Scientist: Which surface of the target, a Death-on-curing family protein from Betaproteobacteria, does this 91-residue minibinder cover?

The target sequence is: MLFITMQDILLMHGVLINRFGGSPGLRDKASLEAALMRPQSGYYPDVISQAAALFESLIINHPFIDGNKRIAFAAMDTFLRINNKKLNTDSIEAYRQIMHMFKAQELKFDHIDAWLRTICK

The starting binder is: NVYKIFSLENFFAAMSGDGPLSEAEIYENLALSLFAYITILERAVKRLEATSGGEKEGKKLIKLFKKRAKKFKKEYKKAVKKAKKAKKAAQ

Modelled complex:
């Protein structure tokens, strides 16, 4: 199992801001560290549950000035891919599902985990 | 339909609503995602070689991550080739 490091996510965030806009900067280093450590707690039994925990924690903790939704999704996708899992869906459908959960206040671990299990290989 | 090819960059383009990407742009964005996956895996290998390369479990993880990176490198080459082909066809 390979986990995303502080160095990894800071580089990923920098690329996202440079490409898609927004203010750079880390608002809360401790909250980012907590989010990266959450999947490693031993509570999550598999790669999918660990990815869901990572995504939810980055959303809730809001560690960056901008791009928190984007980095949360990017970190989740990258974590899955480097651990030999793949989102088996198209980009438009993934966007629609995530935005639906966000607007309905359902972007929570249980819903994210259930969703990933329907589309992850 | 090239939008069936999932990538982080294609996902973010859909979020922006800037209109459809060209076929070349879709494959370029896929290559960028693959490069990120390769980079993270190779950095993990480097760390493991420095800290755990003499240990049985460390050697096992190094071999595993190298194999995954090799698979993504093959996909990366294909994406770059398709992007170049799409650029030529558009001009």
């Amino acid at each position: 199992m390979l986990f995303i490091t502080m160095q990894d996510i800071l580089l990923m965030h920098g690329v996202l801001i440079n490409r898609f806009g927004g203010s750079p900067g880390l608002r809360d280093k401790a909250s980012l560290e907590a989010a990266l450590m959450r999947p490693q707690s031993g509570y999550y039994p598999d790669v999918i549950s660990q990815a869901a925990a990572l995504f939810e924690s980055l959303i809730i903790n809001h560690p960056f000035i901008d791009g928190n939704k984007r980095i949360a999704f990017a970190a989740m996708d990258t974590f899955l891919r480097i651990n030999n899992k793949k989102l088996n869906t198209d980009s438009i459908e993934a966007y629609r599902q995530i935005m639906h959960m966000f607007k309905a206040q359902e972007l929570k671990f249980d819903h994210i985990d259930a969703w990933l299990r329907t589309i992850c290989k | 339909n090239v939008y069936k090819i999932f990538s982080l960059e294609n996902f973010f383009a859909a979020m922006s609503g800037d209109g459809p990407l060209s076929e070349a742009e879709i494959y370029e964005n896929l290559a960028l995602s693959l490069f990120a996956y390769i980079t993270i895996l190779e950095r993990a290998v480097k760390r493991l070689e420095a800290t755990s390369g003499g240990e049985k479990e460390g050697k096992k993880l190094i071999k595993l991550f190298k194999k995954r990176a090799k698979k993504f490198k093959k996909e990366y080459k294909k994406a770059v080739k398709k992007a170049k082909k799409a650029k030529k066809a558009a001009q």

Colleague: It covers a mostly helical surface where hydrophobic side chains lie among charged ones. Every structure and outcome here is a computed prediction, not a measurement. Each trial is compared with the parent, the best design so far.

Scientist: Would Arg68Lys, in the binder's third helix, strengthen its grip?

Colleague: No, it weakens the predicted grip. Arg68 hydrogen-bonds to the backbone of target Ile82 and rests against Asn83, while the variant cannot be placed reliably. Lysine keeps the charge, so arginine's reach and hydrogen-bonding geometry probably matter.

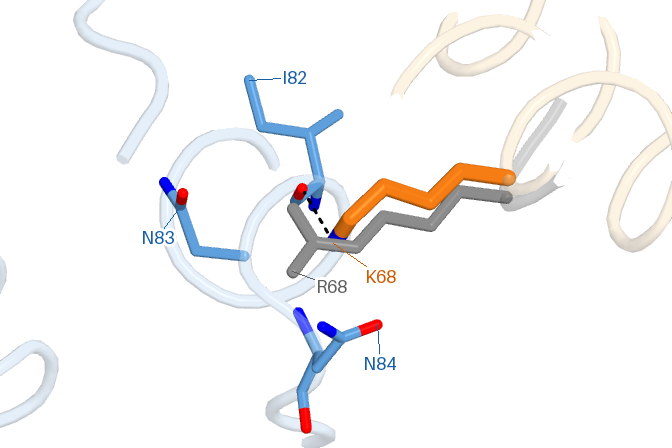
Arg68Lys near target Ile82, Asn83 and Asn84, with the old side chain gray, the new one orange and target residues blue. Each close-up shows one of several predicted models, with close polar atoms joined by dashes; the text counts only contacts that most of the models share.

Scientist: I'm deciding whether to order Leu8Phe, in the first helix. Does it bind better or worse than the parent?

Colleague: Far better, by prediction, and it becomes the parent. Both side chains sit against target Phe73, Ala74 and Asp77. With those partners unchanged, the larger aromatic ring may simply fill the space more fully.

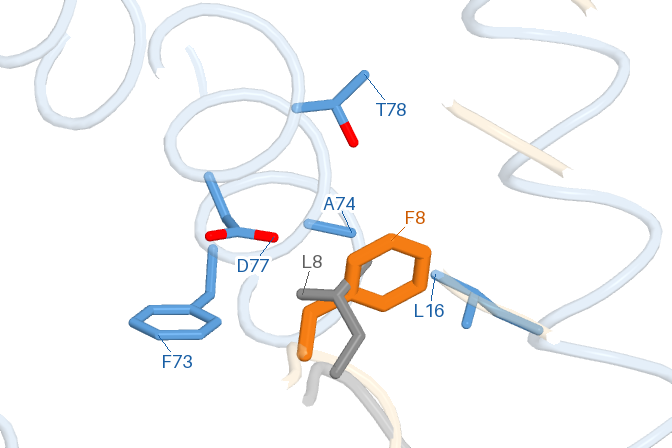
Leu8Phe beside target Phe73, Ala74 and Asp77.

Scientist: Would Lys4Gln in the opening loop, with Asn10Tyr in the first helix, help or hurt?

Colleague: Hurt badly, in the model. The original residues only graze the target, Lys4 at Thr89 and Asp90, and Asn10 at Ser91, yet the variant has no dependable placement. Such light contacts don't explain the loss.

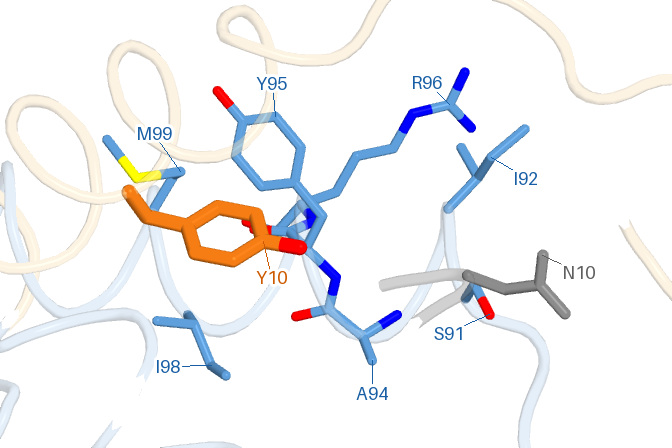
Asn10Tyr laid onto the parent's pose, near target Ser91, Ile92 and Tyr95.

Scientist: Would Phe11Val in the first helix, with Ile40Asn in the second, strengthen the grip?

Colleague: No, predicted binding is far weaker, with no clear docking position. In the parent, Phe11 contacts target Phe73, Ala94, Tyr95 and Ile98, while Ile40 meets target Asp8 and Ile82. Both mutations remove hydrophobic surface, and this trial cannot separate them.

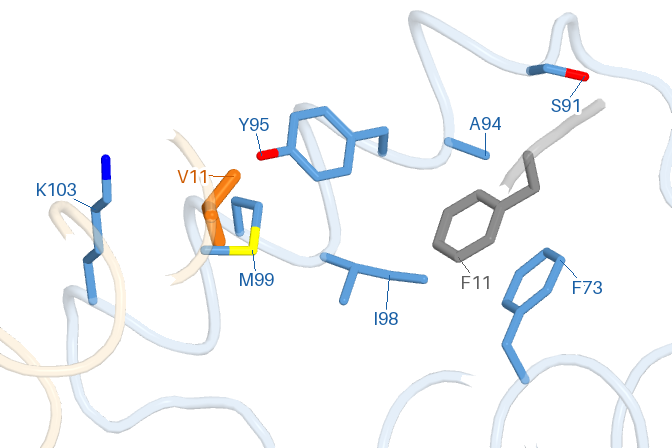
Phe11Val laid onto the parent's pose, near target Phe73, Tyr95 and Ile98.

Scientist: Is Phe65Glu with Glu75Arg, both in the third helix, better or worse than the parent?

Colleague: Far worse; modelled binding drops and the pose becomes uncertain. Phe65 covers target Leu2, and Glu75 forms a salt bridge with target Arg81. Putting a charge against leucine could be costly, as could bringing two arginines together.

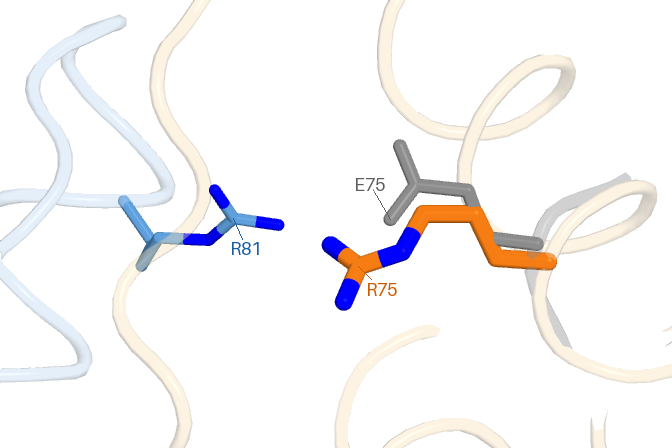
Glu75Arg laid onto the parent's pose, beside target Arg81.

Scientist: Would Glu55Asp, in a binder loop, help or hurt?

Colleague: Neither, really, in the prediction, so the parent stays. Neither acid makes a lasting contact with the target, which probably explains the indifference.

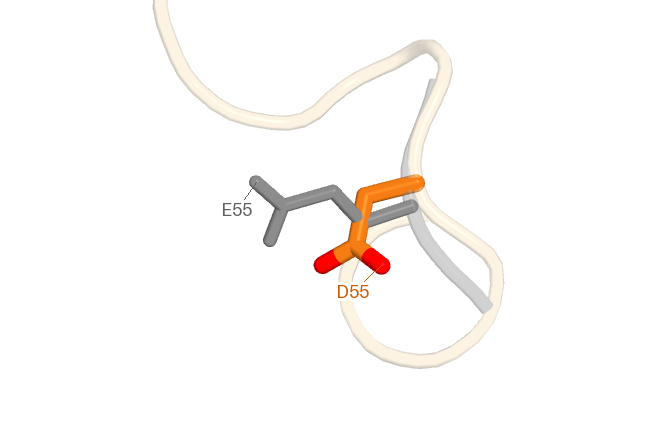
Glu55Asp, with no target residue close enough to draw.

Scientist: Would Leu32Lys, in the second helix, tighten the grip?

Colleague: No, it greatly weakens the predicted grip. Leu32 brushes target Arg19, and the lysine variant finds no convincing fit. A positive charge beside that arginine may repel it.

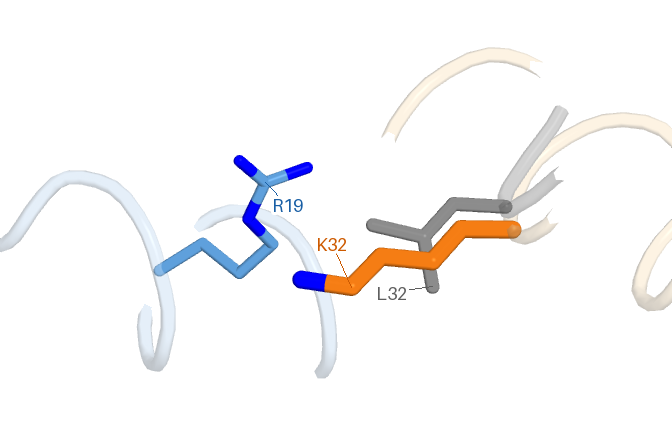
Leu32Lys laid onto the parent's pose, beside target Arg19.

Scientist: Suppose I order Ile40Lys with Glu75Asn. Better or worse?

Colleague: Far worse, as computed, with no reliable pose. Lysine puts a charge where Ile40 meets target Asp8 and Ile82, and asparagine cannot keep the salt bridge to target Arg81. Either could contribute.

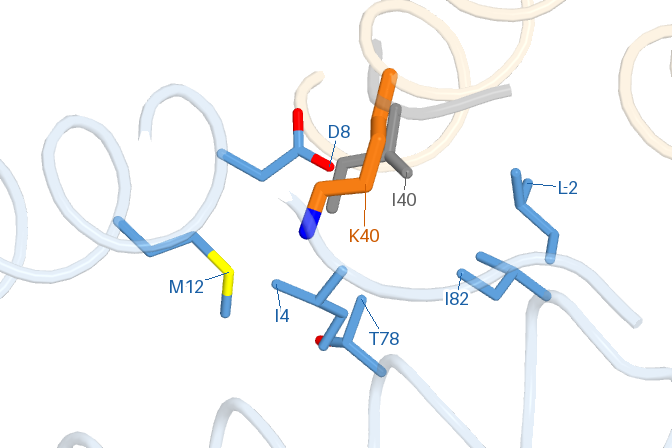
Ile40Lys laid onto the parent's pose, near target Asp8, Met12 and Ile82.

Scientist: Would Ile40His with Leu41Val, neighbours in the second helix, help or hurt?

Colleague: Hurt severely, the model says, leaving the placement unresolved. Both original residues lie against target Ile82. A more polar ring and a shorter side chain may cover that hydrophobic spot poorly, though their shares are unknown.

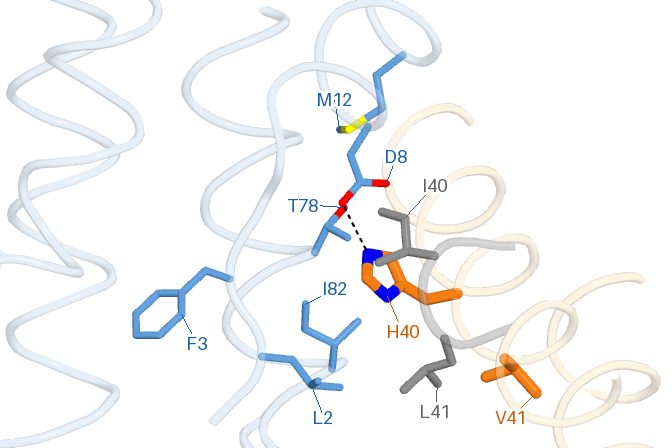
Ile40His and Leu41Val near target Leu2, Asp8 and Ile82.

Scientist: Would Glu25Asp with Tyr37Arg, also in the second helix, strengthen binding?

Colleague: No, predicted binding stays roughly where it was, and the parent is kept. Tyr37 hydrogen-bonds to target Asp77 and leans on Thr78 and Arg81. Arginine instead lies against target Ile82 and Arg81, close to a like charge, while Asp25 skims target Arg19. Binder Glu9 and Glu75 lose their salt bridges, but new packing by binder Phe6, Phe8 and Glu9 may compensate.

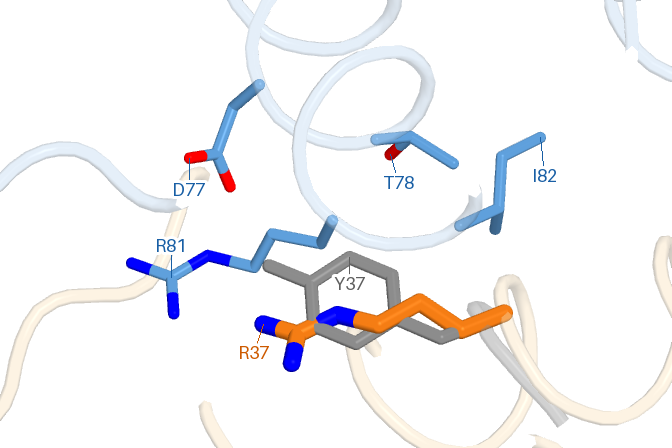
Tyr37Arg beside target Asp77, Thr78, Arg81 and Ile82.

Scientist: Does Ser7Gln, in the opening loop, bind better or worse?

Colleague: Far worse, by prediction. Ser7 has only slight contact with target Ser91, yet the variant cannot be docked with confidence. The contacts don't explain it; perhaps the turn into the first helix needs a small residue.

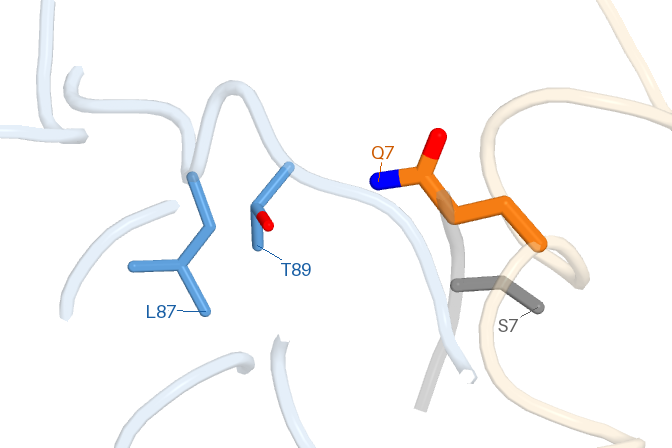
Ser7Gln near target Leu87 and Thr89.

Scientist: Would Phe11Val alone help or hurt?

Colleague: Help, in the model, and it becomes the parent. Valine keeps target Phe73 and Tyr95, trading Ala94 and Ile98 for Ser91. Binder Ile5 also gains a backbone hydrogen bond to Ser91, so less bulk may let the loop settle closer. That points to Ile40Asn as the likely problem in the earlier pair.

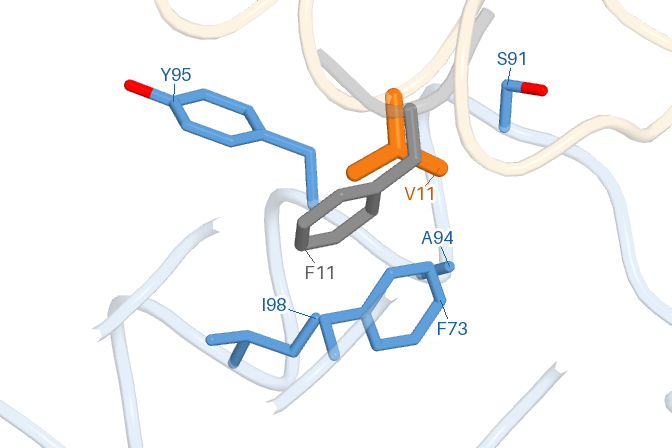
Phe11Val beside target Phe73, Ser91 and Tyr95.

Scientist: Would Glu9Met with Phe12Leu, both in the first helix, strengthen the grip?

Colleague: Yes, it strengthens predicted binding, and both mutations are carried forward. Position 9 exchanges a salt bridge with target Arg19 for packing against Leu16, Arg19 and Phe20. Leu12 keeps target Leu16, Phe20, Arg70 and Phe73 but loses Ala74. Binder Ala13 now reaches target Phe20, and binder Met15 reaches Phe73 and Ile98, suggesting a snugger helix overall.

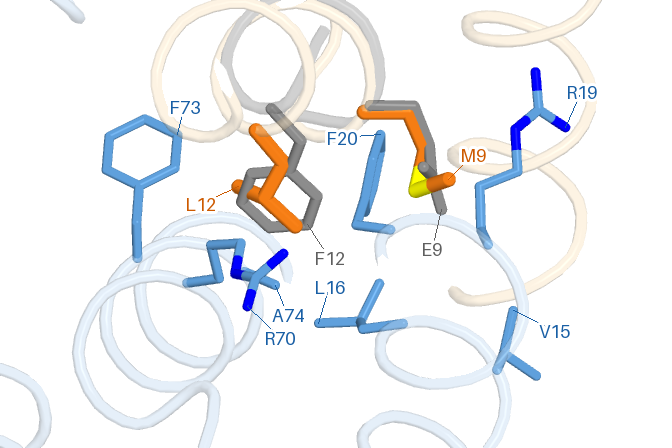
Glu9Met and Phe12Leu near target Leu16, Arg19, Phe20 and Phe73.

Scientist: I'm considering Leu12Ala with Arg43Asn, the latter in the second helix. Better or worse?

Colleague: Neither; the prediction is about the same, so the parent stands. Ala12 keeps target Phe20 and Arg70 but loses Leu16 and Phe73. Arg43 has a hydrogen bond to target Gln7 and a salt bridge to Asp8, whereas asparagine hardly reaches Gln7. New contacts from binder Met9, Met15 and Thr39 may offset those losses.

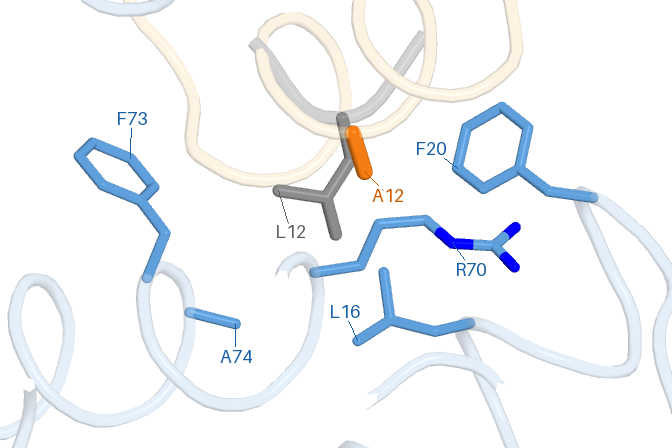
Leu12Ala near target Leu16, Phe20, Arg70 and Phe73.

Scientist: Would Phe8Glu with Leu41Pro help or hurt?

Colleague: Hurt greatly, by prediction, and no trustworthy pose emerges. Glutamate puts an acid where Phe8 meets target Phe73, Ala74 and the acidic Asp77. Proline replaces the leucine against target Ile82 and may distort the second helix. Either could be enough.

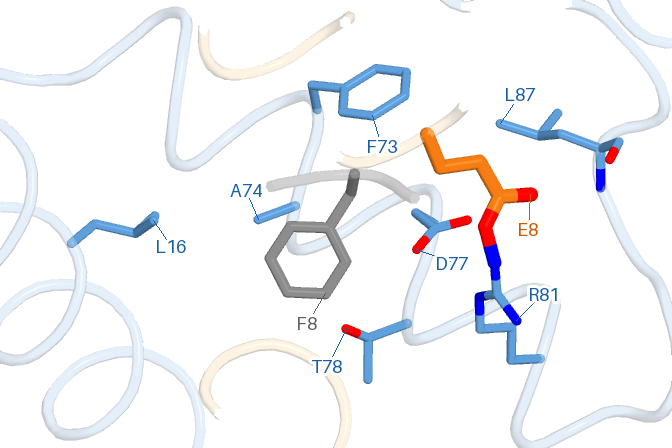
Phe8Glu beside target Phe73, Ala74 and Asp77.

Scientist: Would Leu12Ala by itself strengthen the grip?

Colleague: No, computed binding stays about level, and leucine is kept. Alanine again gives up target Leu16 and Phe73, while binder Met9 gains target Val15 and binder Met15 trades target Phe73 for Lys69. These flexible methionines may make up for the missing bulk.

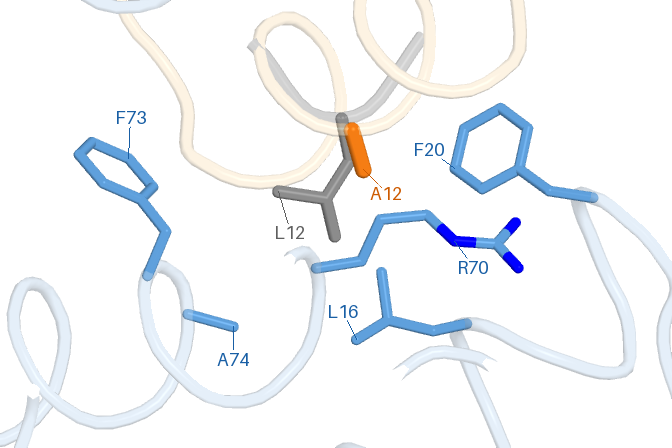
Leu12Ala among target Leu16, Phe20, Arg70 and Phe73.

Scientist: Does Leu12Phe, with Asp18Asn in the following loop, bind better or worse?

Colleague: Worse; predicted binding drops. Unlike leucine, the ring misses target Leu16 and Phe20, lying against Lys69, Arg70, Phe73, Tyr95 and Ile98. Binder Met15 loses Phe73 and Ile98, which suggests crowding. Asn18 also loses a faint contact with target Phe20, so the ring cannot take sole blame.

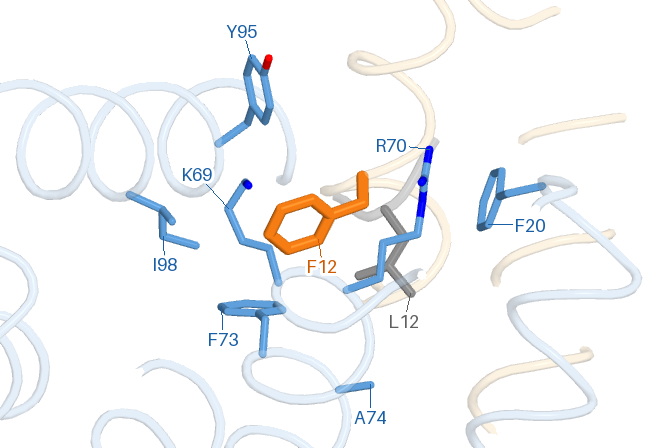
Leu12Phe near target Lys69, Arg70, Phe73, Tyr95 and Ile98.

Scientist: Would Phe6Val, in the opening loop, help or hurt?

Colleague: Hurt, according to the model. Phe6 spans target Phe73, Asp77, Leu87, Thr89, Asp90 and Ser91. Valine retains only Leu87 and Thr89, and seems too short to bridge from the target's loop to its helix.

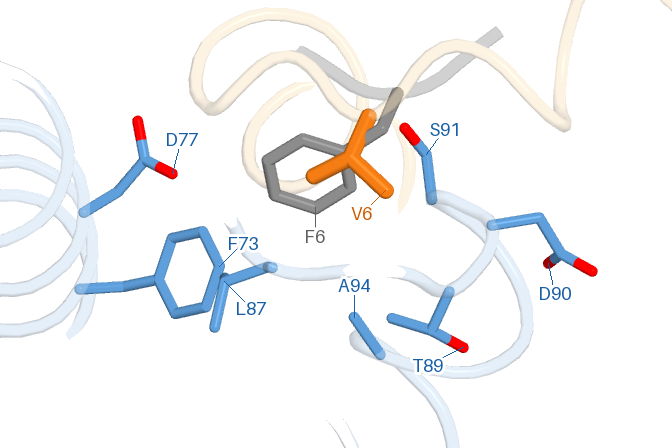
Phe6Val near target Phe73, Asp77, Leu87 and Thr89.

Scientist: Would Asp18Val strengthen the grip?

Colleague: No, expected binding stays roughly where it was, and the parent remains. Either side chain only brushes target Phe20, so valine probably buries too little surface to matter.

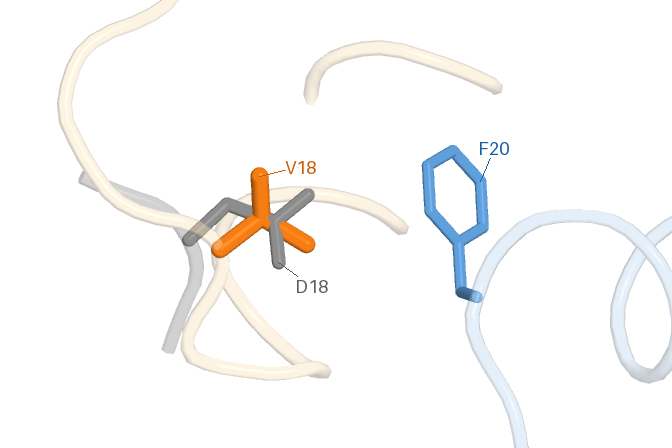
Asp18Val beside target Phe20.

Scientist: Which design comes out best overall?

Colleague: The one carrying Leu8Phe, Glu9Met, Phe11Val and Phe12Leu. It is predicted to bind far better than the start, with a confidently modelled interface.

Its sequence is: NVYKIFSFMNVLAAMSGDGPLSEAEIYENLALSLFAYITILERAVKRLEATSGGEKEGKKLIKLFKKRAKKFKKEYKKAVKKAKKAKKAAQ

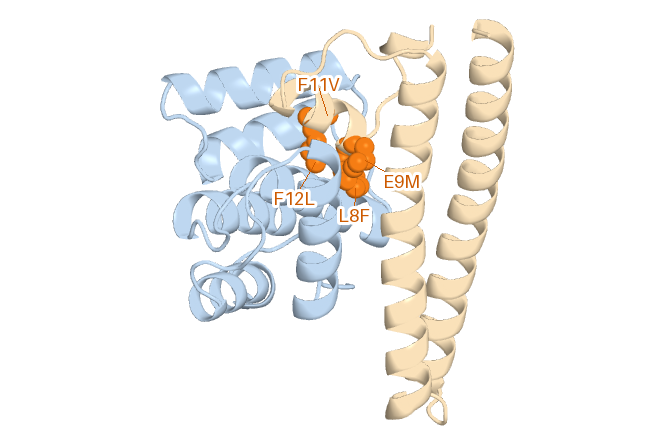
The final complex, with the target pale blue, the binder pale orange and side chains that differ from the start as orange spheres.

Scientist: So what does this target want from a binder?

Colleague: The predictions favor hydrophobic side chains of well-matched size over target Leu16, Phe20, Phe73 and Tyr95. On the binder, that means aromatic rings at 6 and 8, the smaller valine at 11, and methionine at 9 alongside leucine or alanine at 12. Around target Ile82, they favor keeping binder Arg68 for its hydrogen bond and, judging only from paired mutations, Ile40 and Leu41 for their packing.

Binder positions 18 and 55 tolerate the single changes tried, and the polar contacts of Tyr37 and Arg43 appear replaceable. The predictions argue against glutamine at 7 and lysine at 32, near target Arg19. With less certainty about the individual cause, they also disfavor acids at 8 or 65, proline at 41, and the pairing of Lys4Gln with Asn10Tyr.